# Nanobody variants against a TACK group peroxiredoxin

Target, a peroxiredoxin from the TACK group (possibly a single domain): MTIFVSRVCSEKVEKKNKLAIIAWSGTVDKLYPVAILSSAAAAGGWEVEVFFTFWGLNAIRKEMLNAPPKISADFAEYGPAVAQAIKQMNFPAWHELLRQAKAMGNVRVYACSTTMEMFGIKDKSALADFVDDVVGAATFLERAKDAAVTLFI

Starting nanobody (VHH): EVQLVESGGGLVQAGGSLRLSCAASGFTVSSSAMTWYRQAPGKEREWVAAIFPGFIINYADSVKGRFTISRDNSKNTVYLQMNSLKPEDTAVYYCNVVVKLPSGRYEKYWGQGTQVTVSS

This is the structural model for those sequences.
């Protein structure tokens, strides 16, 4: 009587030098960190995945990018001072900094399909041209599961 | 017209220093992402250091602590200060910029490169 002995190999999920960001917030005090961290990661040769959802997705609609920037209500009194500092530093708009990071390195940008339906946005032509694809949360999680750093902003 | 002109390369002994310059025209360095790359004979081009707006700076592990990237906005120039040079730093060094075209699309532009040779 021959007994089969099979070996079960364990498999470790290795983390990549990858930054995954869920960009939930739609105000510039939150969106600048998204762009700055993406730039730092891209400059270091990391892969970057950015998932715009809810108010973050609203902020990347074409008309919103051309509108005056909004700051979170908790810090509304600082809005003029922040705007003046950005102007004095000749600092790019947050979405222009993100575009530069994307052109320099491996930065992928996604729009949340569920949020697009909730907001009545028909397709990605209504969104910034730096959006690579419209995906759901499950697809983003598959892209993010091996990321060394994952942030919700 | 976008132009990048590298200079400051040359022959230096191991342990020595060089400062490379990348003089820019046709765009403003203070608002642009700029990168130094290098390519040794028979090897692929590798990134060395990057500077983004807002003083976002990063270095390849092989040069950290020895190289410093900086910019001088008044001269529209980016620098790479290279200290404690090693023979393995021998390469053609290129600067690179990402510039926004009139179409709104960002494109990469390269300089012609400057030779750095580190002898033992």
């Amino acid at each position: 009587m021959t007994i089969f002995v099979s070996r079960v190999c364990s498999e470790k999920v290795e983390k990549k030098n990858k930054l995954a960001i869920i960009a939930w917030s739609g105000t510039v005090d939150k969106l600048y960190p998204v762009a700055i961290l993406s730039s730092a990661a891209a400059a270091g040769g990391w892969e970057v995945e950015v998932f715009f959802t809810f108010w973050g997705l609203n902020a990347i609609r074409k008309e919103m990018l051309n509108a005056p920037p909004k700051i979170s209500a908790d810090f509304a009194e600082y809005g003029p001072a922040v705007a003046q500092a950005i102007k004095q530093m000749n600092f790019p708009a947050w979405h222009e900094l993100l575009r530069q990071a994307k052109a320099m390195g491996n930065v992928r940008v996604y729009a949340c399909s569920t949020t697009m339906e909730m907001f009545g946005i028909k397709d990605k032509s209504a969104l910034a041209d730096f959006v690579d694809d419209v995906v759901g949360a499950a697809t983003f999680l598959e892209r993010a599961k091996d990321a060394a750093v994952t942030l919700f902003i | 017209e976008v132009q990048l002109v590298e200079s400051g390369g040359g022959l230096v002994q191991a342990g020595g220093s060089l400062r490379l310059s990348c003089a820019a025209s046709g765009f403003t360095v203070s608002s642009s992402a700029m990168t130094w790359y290098r390519q040794a004979p028979g090897k692929e081009r590798e990134w060395v250091a990057a500077i983004f707006p807002g003083f976002i700076i990063n270095y390849a592990d092989s040069v950290k602590g020895r190289f410093t990237i900086s910019r001088d906005n008044s001269k529209n120039t980016v620098y790479l200060q290279m200290n404690s040079l090693k023979p393995e730093d021998t390469a053609v060094y290129y600067c690179n910029v990402v510039v926004k075209l009139p179409s709104g699309r960002y494109e990469k532009y390269w300089g012609q490169g400057t030779q750095v040779t580190v002898s033992s």

The site comprised two helical stretches of the target, Ile36 to Gly44 and Glu96 to Met104, and the loop around Pro92. Binder Trp47 lay against target Ala43 and Gly44, with CDR2 alongside, while CDR3 covered target Glu96 to Met104. Numbering is sequential along each chain and follows no antibody scheme.

All structures and effects came from computed predictions, not measurements. Each variant was compared with its parent, the best design up to that point.

1. Ala33 to Ile with Val98 to Ser was predicted to be strongly unfavorable. In the parent, Ala33 made a backbone hydrogen bond to target Gln100, and Val98 rested on target Ala103 and Met104. The variant could not be placed reliably. Serine may have covered that nonpolar patch poorly, but the two effects were not separated.

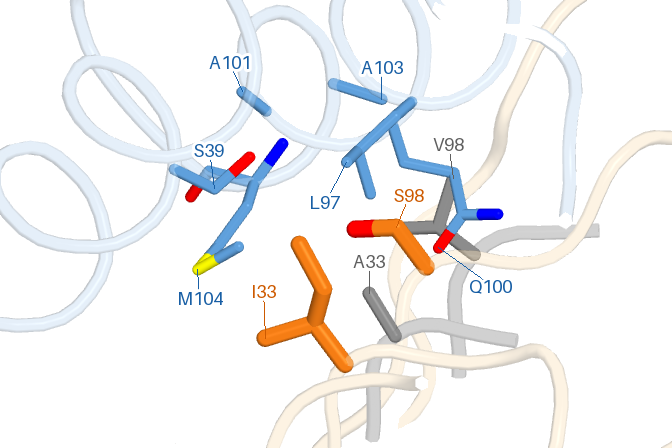
Ala33 to Ile and Val98 to Ser, with old side chains gray, new ones orange and target residues, including Gln100, Ala103 and Met104, blue. The close-ups each come from a single predicted structure, whose polar contacts are dashed; a bond that most other predictions lack is treated as absent in the text.

2. The thing to know about Thr35 to Phe with Tyr106 to Ile is that it greatly weakened the predicted interaction. Binder Thr35 had only grazed target Met104, whereas Tyr106 had hydrogen-bonded to target Glu96 and lain along Arg99, Gln100 and Ala103. No dependable complex emerged. Isoleucine lacks the hydroxyl and ring behind those contacts, which may have contributed.

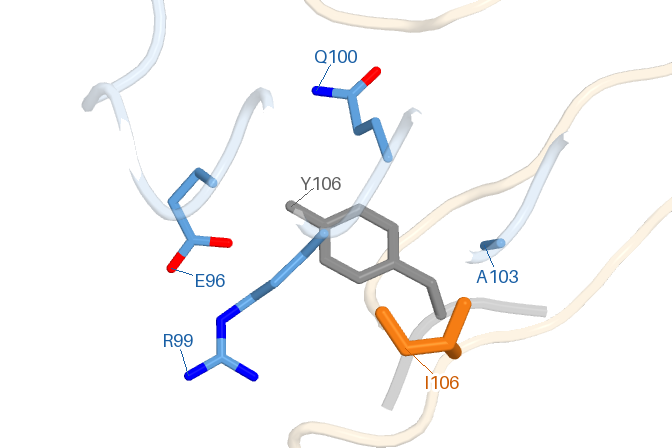
Tyr106 to Ile, overlaid on the parent's pose, beside target Glu96, Arg99, Gln100 and Ala103.

3. After Ser30 to Lys and Ala33 to Trp, the binder was expected to show about the parent's affinity. Position 30 made no lasting contact in either form. Trp33 reached target Ser39, Ala43, Gln100, Ala101 and Met104, but binder Phe52 lost target Met104 and binder Tyr106 lost target Ala103. Gains and losses may have cancelled, and the parent was retained.

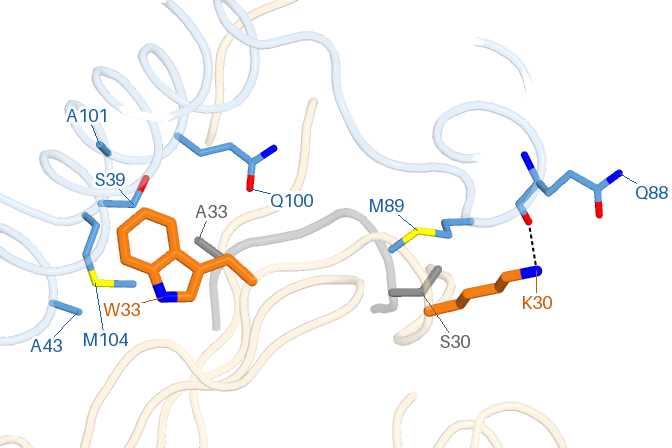
Ala33 to Trp and Ser30 to Lys, with target Ser39, Ala43, Met89, Gln100 and Met104.

4. According to the structural model, Lys100 to Tyr with Tyr106 to Trp sharply decreased binding. Both original residues had engaged target Glu96, the lysine through a salt bridge and the tyrosine through a hydrogen bond. The variant's placement was uncertain, but replacing both partners of that carboxylate, including the positive charge, was a plausible cause.

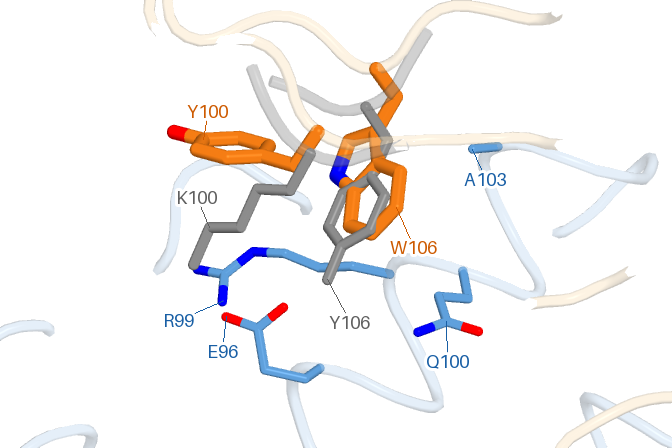
Lys100 to Tyr and Tyr106 to Trp near target Glu96, Arg99, Gln100 and Ala103.

5. Phe52 to Leu with Asn58 to Arg was computed to be favorable, and both were carried forward. Leu52 kept the contacts with target Ser39 and Met104 and added Ala43. Asn58 had only brushed target Ala40, while the longer arginine hydrogen-bonded to its backbone, the only polar handle an alanine offers. Binder Ala33, Pro53 and Val98 also picked up target Met104, Phe91 and Gln100, respectively. Neither substitution could be credited alone.

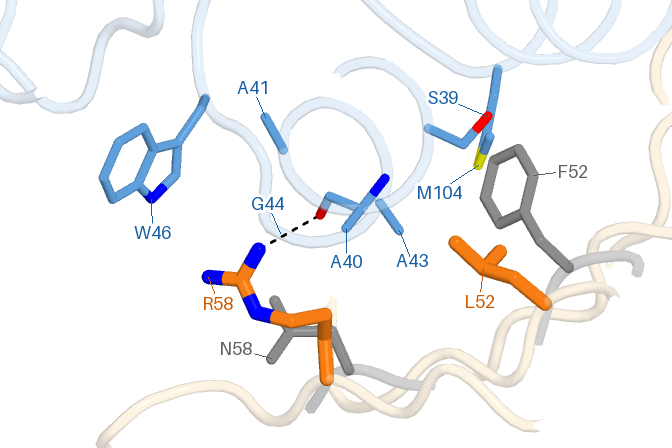
Phe52 to Leu and Asn58 to Arg beside target Ser39, Ala40, Ala43 and Met104.

6. The main point about Ala50 to Ser with Ile56 to Thr is that it strengthened the modelled interaction, giving a new parent. Position 50 stayed in marginal contact with target Ala43. Ile56 had packed against target Ile36 and Ala40, which the smaller, more polar threonine only skimmed. These contacts did not explain the gain.

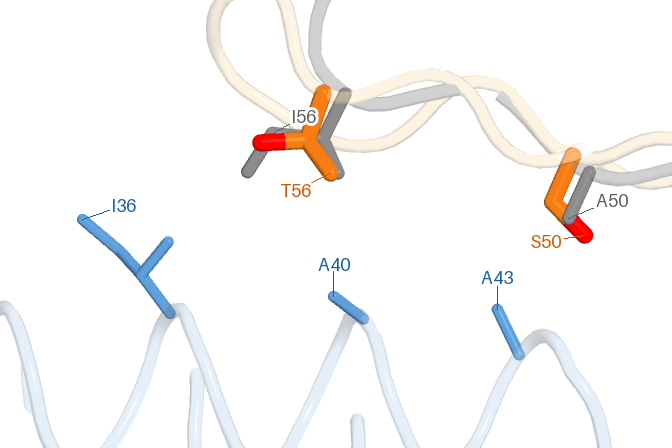
Ala50 to Ser and Ile56 to Thr near target Ile36, Ala40 and Ala43.

7. After Ser50 to Thr and Arg58 to His, the binder showed a large loss in predicted affinity. Thr50 made only glancing contact with target Ala43 and Met104. His58 sat against target Ala40 without arginine's backbone hydrogen bond, perhaps for lack of reach. Binder Ser31 also lost its contacts with target Pro92 and Gln100, and binder Leu52 lost target Ala43, suggesting a wider disturbance.

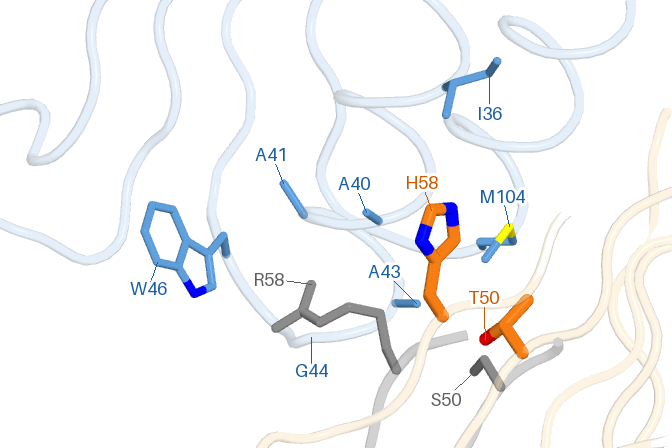
Ser50 to Thr and Arg58 to His, with target Ala40, Ala43, Gly44 and Met104.

8. In the model, Gly54 to Leu with Tyr106 to Lys greatly decreased binding. Binder Gly54 had lightly touched target Met89 and Phe91, and Tyr106 had bonded to target Glu96 while lying along its helix. No convincing binding arrangement was found. Lysine could complement the glutamate's charge but offers no flat ring for packing, and leucine may also have strained the CDR2 loop.

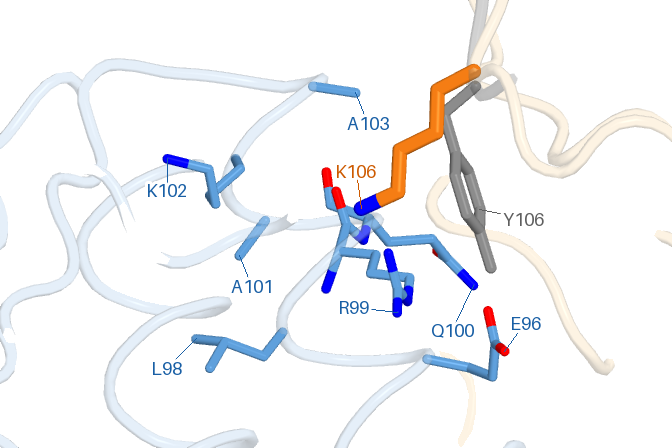
Tyr106 to Lys, superimposed on the parent's pose, near target Glu96, Arg99, Gln100 and Ala103.

9. Ser32 to Asn with Val98 to Ile was favorable in the prediction, and both were kept. Position 32 still only grazed target Gln100. Ile98 met the same target residues as valine, Gln100, Ala103 and Met104, and its extra carbon may have filled the patch better. Binder Ser31 gained a hydrogen bond to the target Asn90 backbone but left Pro92, and binder Arg58 gained target Ala43. Binder Ala33 and Leu52 both lost target Met104. Each substitution's share remained unknown.

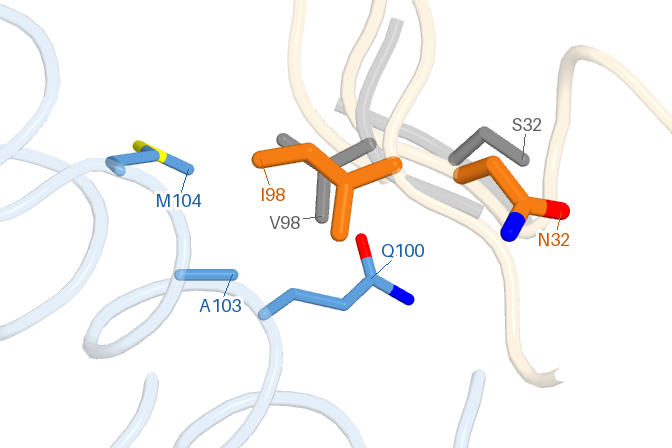
Val98 to Ile and Ser32 to Asn beside target Gln100, Ala103 and Met104.

10. What mattered about Ser31 to Asp with Arg58 to Val was that it severely weakened the predicted interaction. Binder Ser31 had hydrogen-bonded to target Asn90 and Gln100, while Arg58 had bonded to target Ala40 and leaned on Ala43. The variant had no trustworthy pose. Neither valine nor a charged aspartate can donate a side-chain hydrogen bond to a backbone carbonyl, so either could have been responsible.

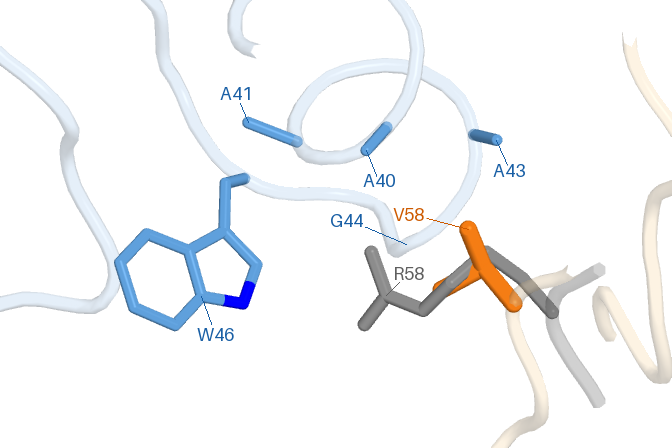
Arg58 to Val near target Ala40, Ala41, Ala43, Gly44 and Trp46.

11. After Leu101 to Gly, the binder was expected to gain affinity, and this variant became the parent. Neither residue made steady contact with the target, so the contacts offered no explanation. Glycine might have let CDR3 settle more easily next to binder Lys100, but that was conjecture.

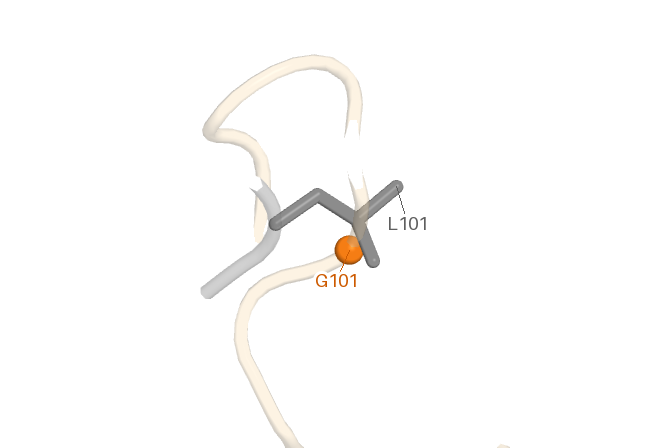
Leu101 to Gly, with no target residue close enough to draw.

12. According to the structural model, Ile98 to Glu decreased binding drastically. Isoleucine had covered target Gln100, Ala103 and Met104, and the variant could not be positioned with confidence. This single substitution tied the loss to position 98. The likely reason was the cost of burying a carboxylate against alanine and methionine.

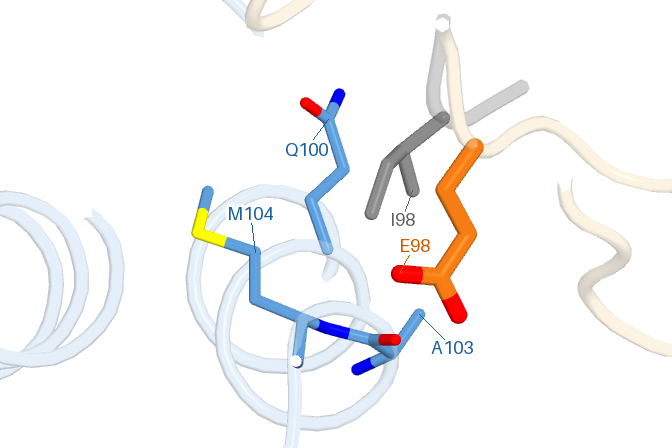
Ile98 to Glu, laid over the parent's pose, beside target Gln100, Ala103 and Met104.

13. Leu52 to Tyr was computed to be highly unfavorable. Leucine had fitted against target Ser39 and Ala43, while the tyrosine variant yielded no reliable complex. Phenylalanine had been accommodated here in the starting design, so the ring alone was an unlikely cause. The added hydroxyl, or a ring among the since altered neighbors, may have fitted badly.

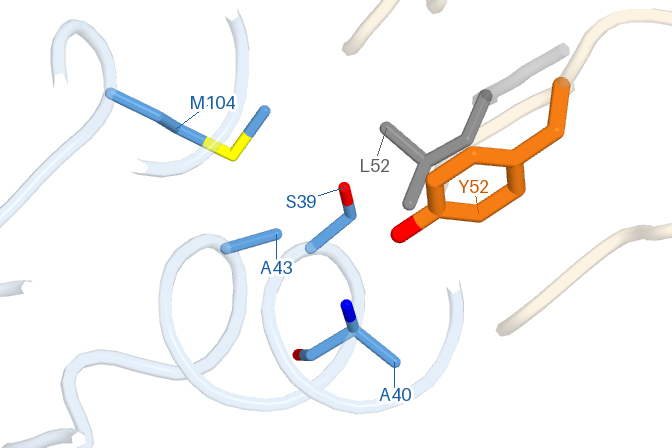
Leu52 to Tyr near target Ser39, Ala40, Ala43 and Met104.

14. The thing to know about Ser50 to Tyr with Arg58 to Tyr is that it greatly weakened the modelled interaction. Tyr50 pressed on target Ala43, which serine had hardly reached. Tyr58 preserved the hydrogen bond to the target Ala40 backbone and packed against Ala40 and Ala43, and binder Ser31 and Leu52 also gained contacts. However, binder Trp47 lost target Ala43 and Gly44, and binder Ile98 lost target Gln100. The two rings may have crowded out more valuable packing.

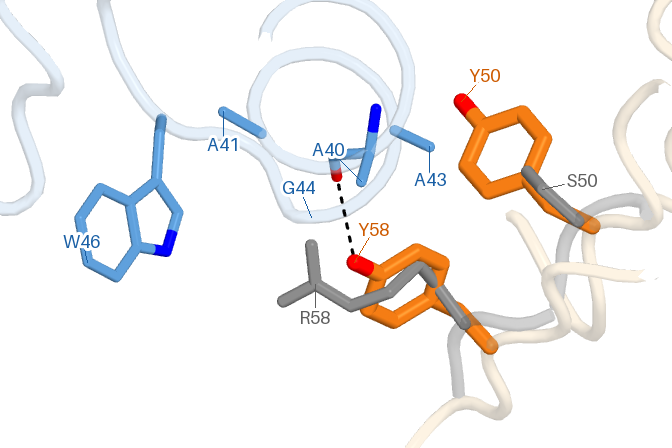
Ser50 to Tyr and Arg58 to Tyr beside target Ala40, Ala43, Gly44 and Trp46.

15. After Ser31 to Gly and Ile98 to Asn, predicted affinity fell far below the parent's. Gly31 kept the backbone hydrogen bond to target Gln100 but lost the bond to Asn90. Asn98 held target Ala103 while giving up Gln100 and Met104, and binder Lys108 also left Met104. New contacts from binder Thr28, Asn32 and Ala33 did not compensate, consistent with a need for nonpolar packing at position 98.

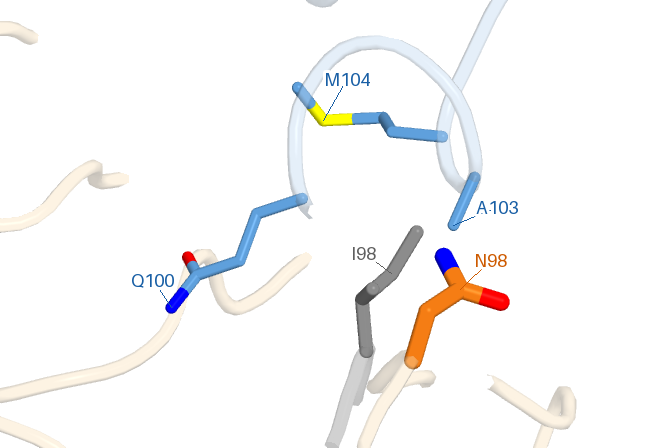
Ile98 to Asn near target Gln100, Ala103 and Met104.

16. In the model, Pro53 to Phe with Arg58 to Tyr sharply decreased binding. Binder Pro53 had nestled against target Phe91, Pro92 and Leu97, and Arg58 had bonded to the target Ala40 backbone. The variant's pose was unresolved. Phenylalanine may have been too large or lacked proline's loop constraint, although Tyr58 had already appeared in another poor variant.

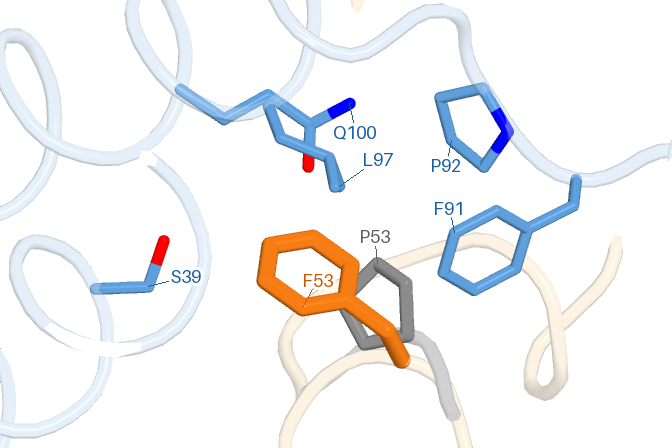
Pro53 to Phe beside target Phe91, Pro92, Leu97 and Gln100.

17. Leu52 to Met with Tyr106 to Met was predicted to be very unfavorable. Met52 kept target Ser39 and Ala43 and added Met104, which binder Lys108 lost. Met106 lay along target Glu96, Arg99 and Gln100 without tyrosine's hydrogen bond to Glu96. Packing seemed a poor replacement for that bond, though Met52 could not be cleared.

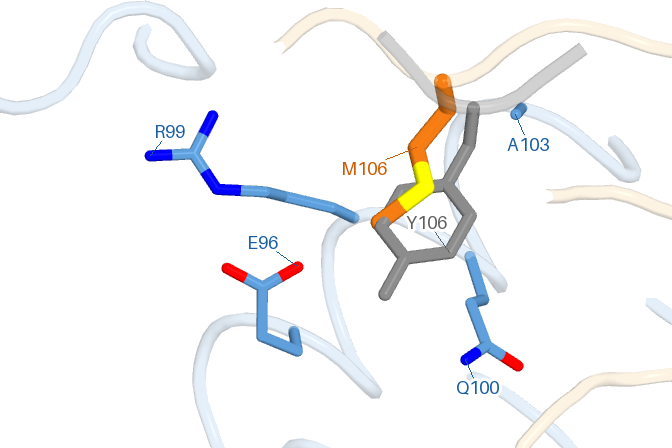
Tyr106 to Met near target Glu96, Arg99, Gln100 and Ala103.

18. The main point about Ile98 to Arg with Tyr106 to Arg is that it severely weakened the computed interaction. Binder Ile98 had covered target Gln100, Ala103 and Met104, and Tyr106 had engaged target Glu96, Arg99 and Gln100. No credible placement emerged. Two flexible, positive side chains probably suited neither the nonpolar patch nor the neighborhood of target Arg99.

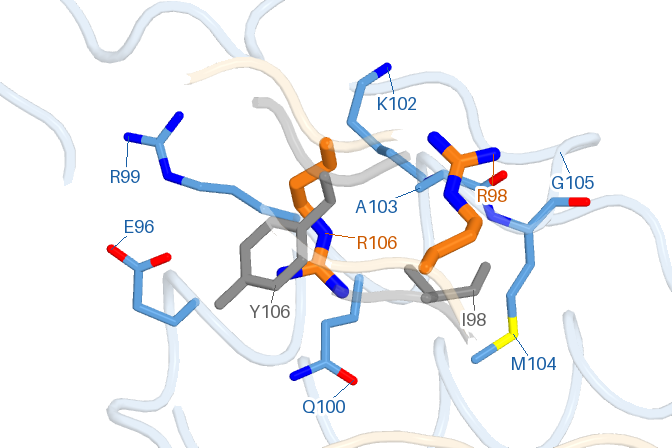
Ile98 to Arg and Tyr106 to Arg, overlaid on the parent's pose, with target Glu96, Arg99, Ala103 and Met104.

The best design overall was variant 11: EVQLVESGGGLVQAGGSLRLSCAASGFTVSSNAMTWYRQAPGKEREWVASILPGFTIRYADSVKGRFTISRDNSKNTVYLQMNSLKPEDTAVYYCNVIVKGPSGRYEKYWGQGTQVTVSS

It carried Ser32 to Asn, Ala50 to Ser, Phe52 to Leu, Ile56 to Thr, Asn58 to Arg, Val98 to Ile and Leu101 to Gly. Its interface was modelled with confidence, and it was predicted to bind far better than the starting nanobody.

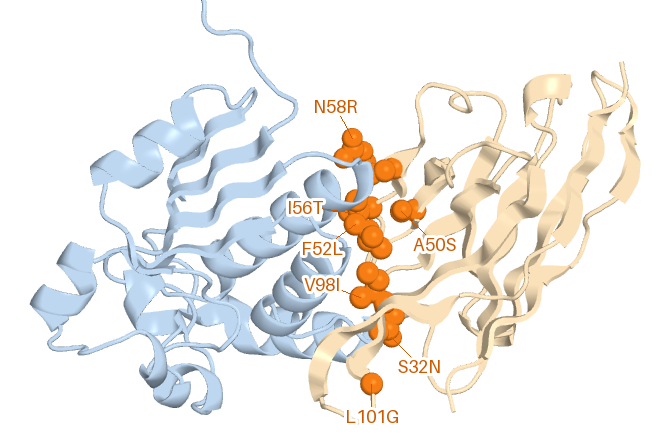
The whole final complex, with the target pale blue, the binder pale orange and side chains that differ from the start as orange spheres.

On the target helix from Glu96 to Met104, the predictions favored a branched nonpolar residue at binder position 98, with Lys100 and Tyr106 holding target Glu96 and Lys108 against target Met104. Every variant with a polar or charged residue at 98 fared much worse. So did every replacement of Tyr106, although none was tested alone. Glycine was preferred to leucine at binder position 101, away from the contacts.

On the target's alanine-rich helix, the predictions favored binder Trp47 and Leu52 for packing, Arg58 for a hydrogen bond to the target backbone, and the small pair Ser50 and Thr56. Binder Ser31 and Pro53 supplied hydrogen bonding and compact packing at the target loop. The changes to avoid were tyrosine at 52, paired aromatic rings at 50 and 58, polarity at 98, and removing the partners of target Glu96.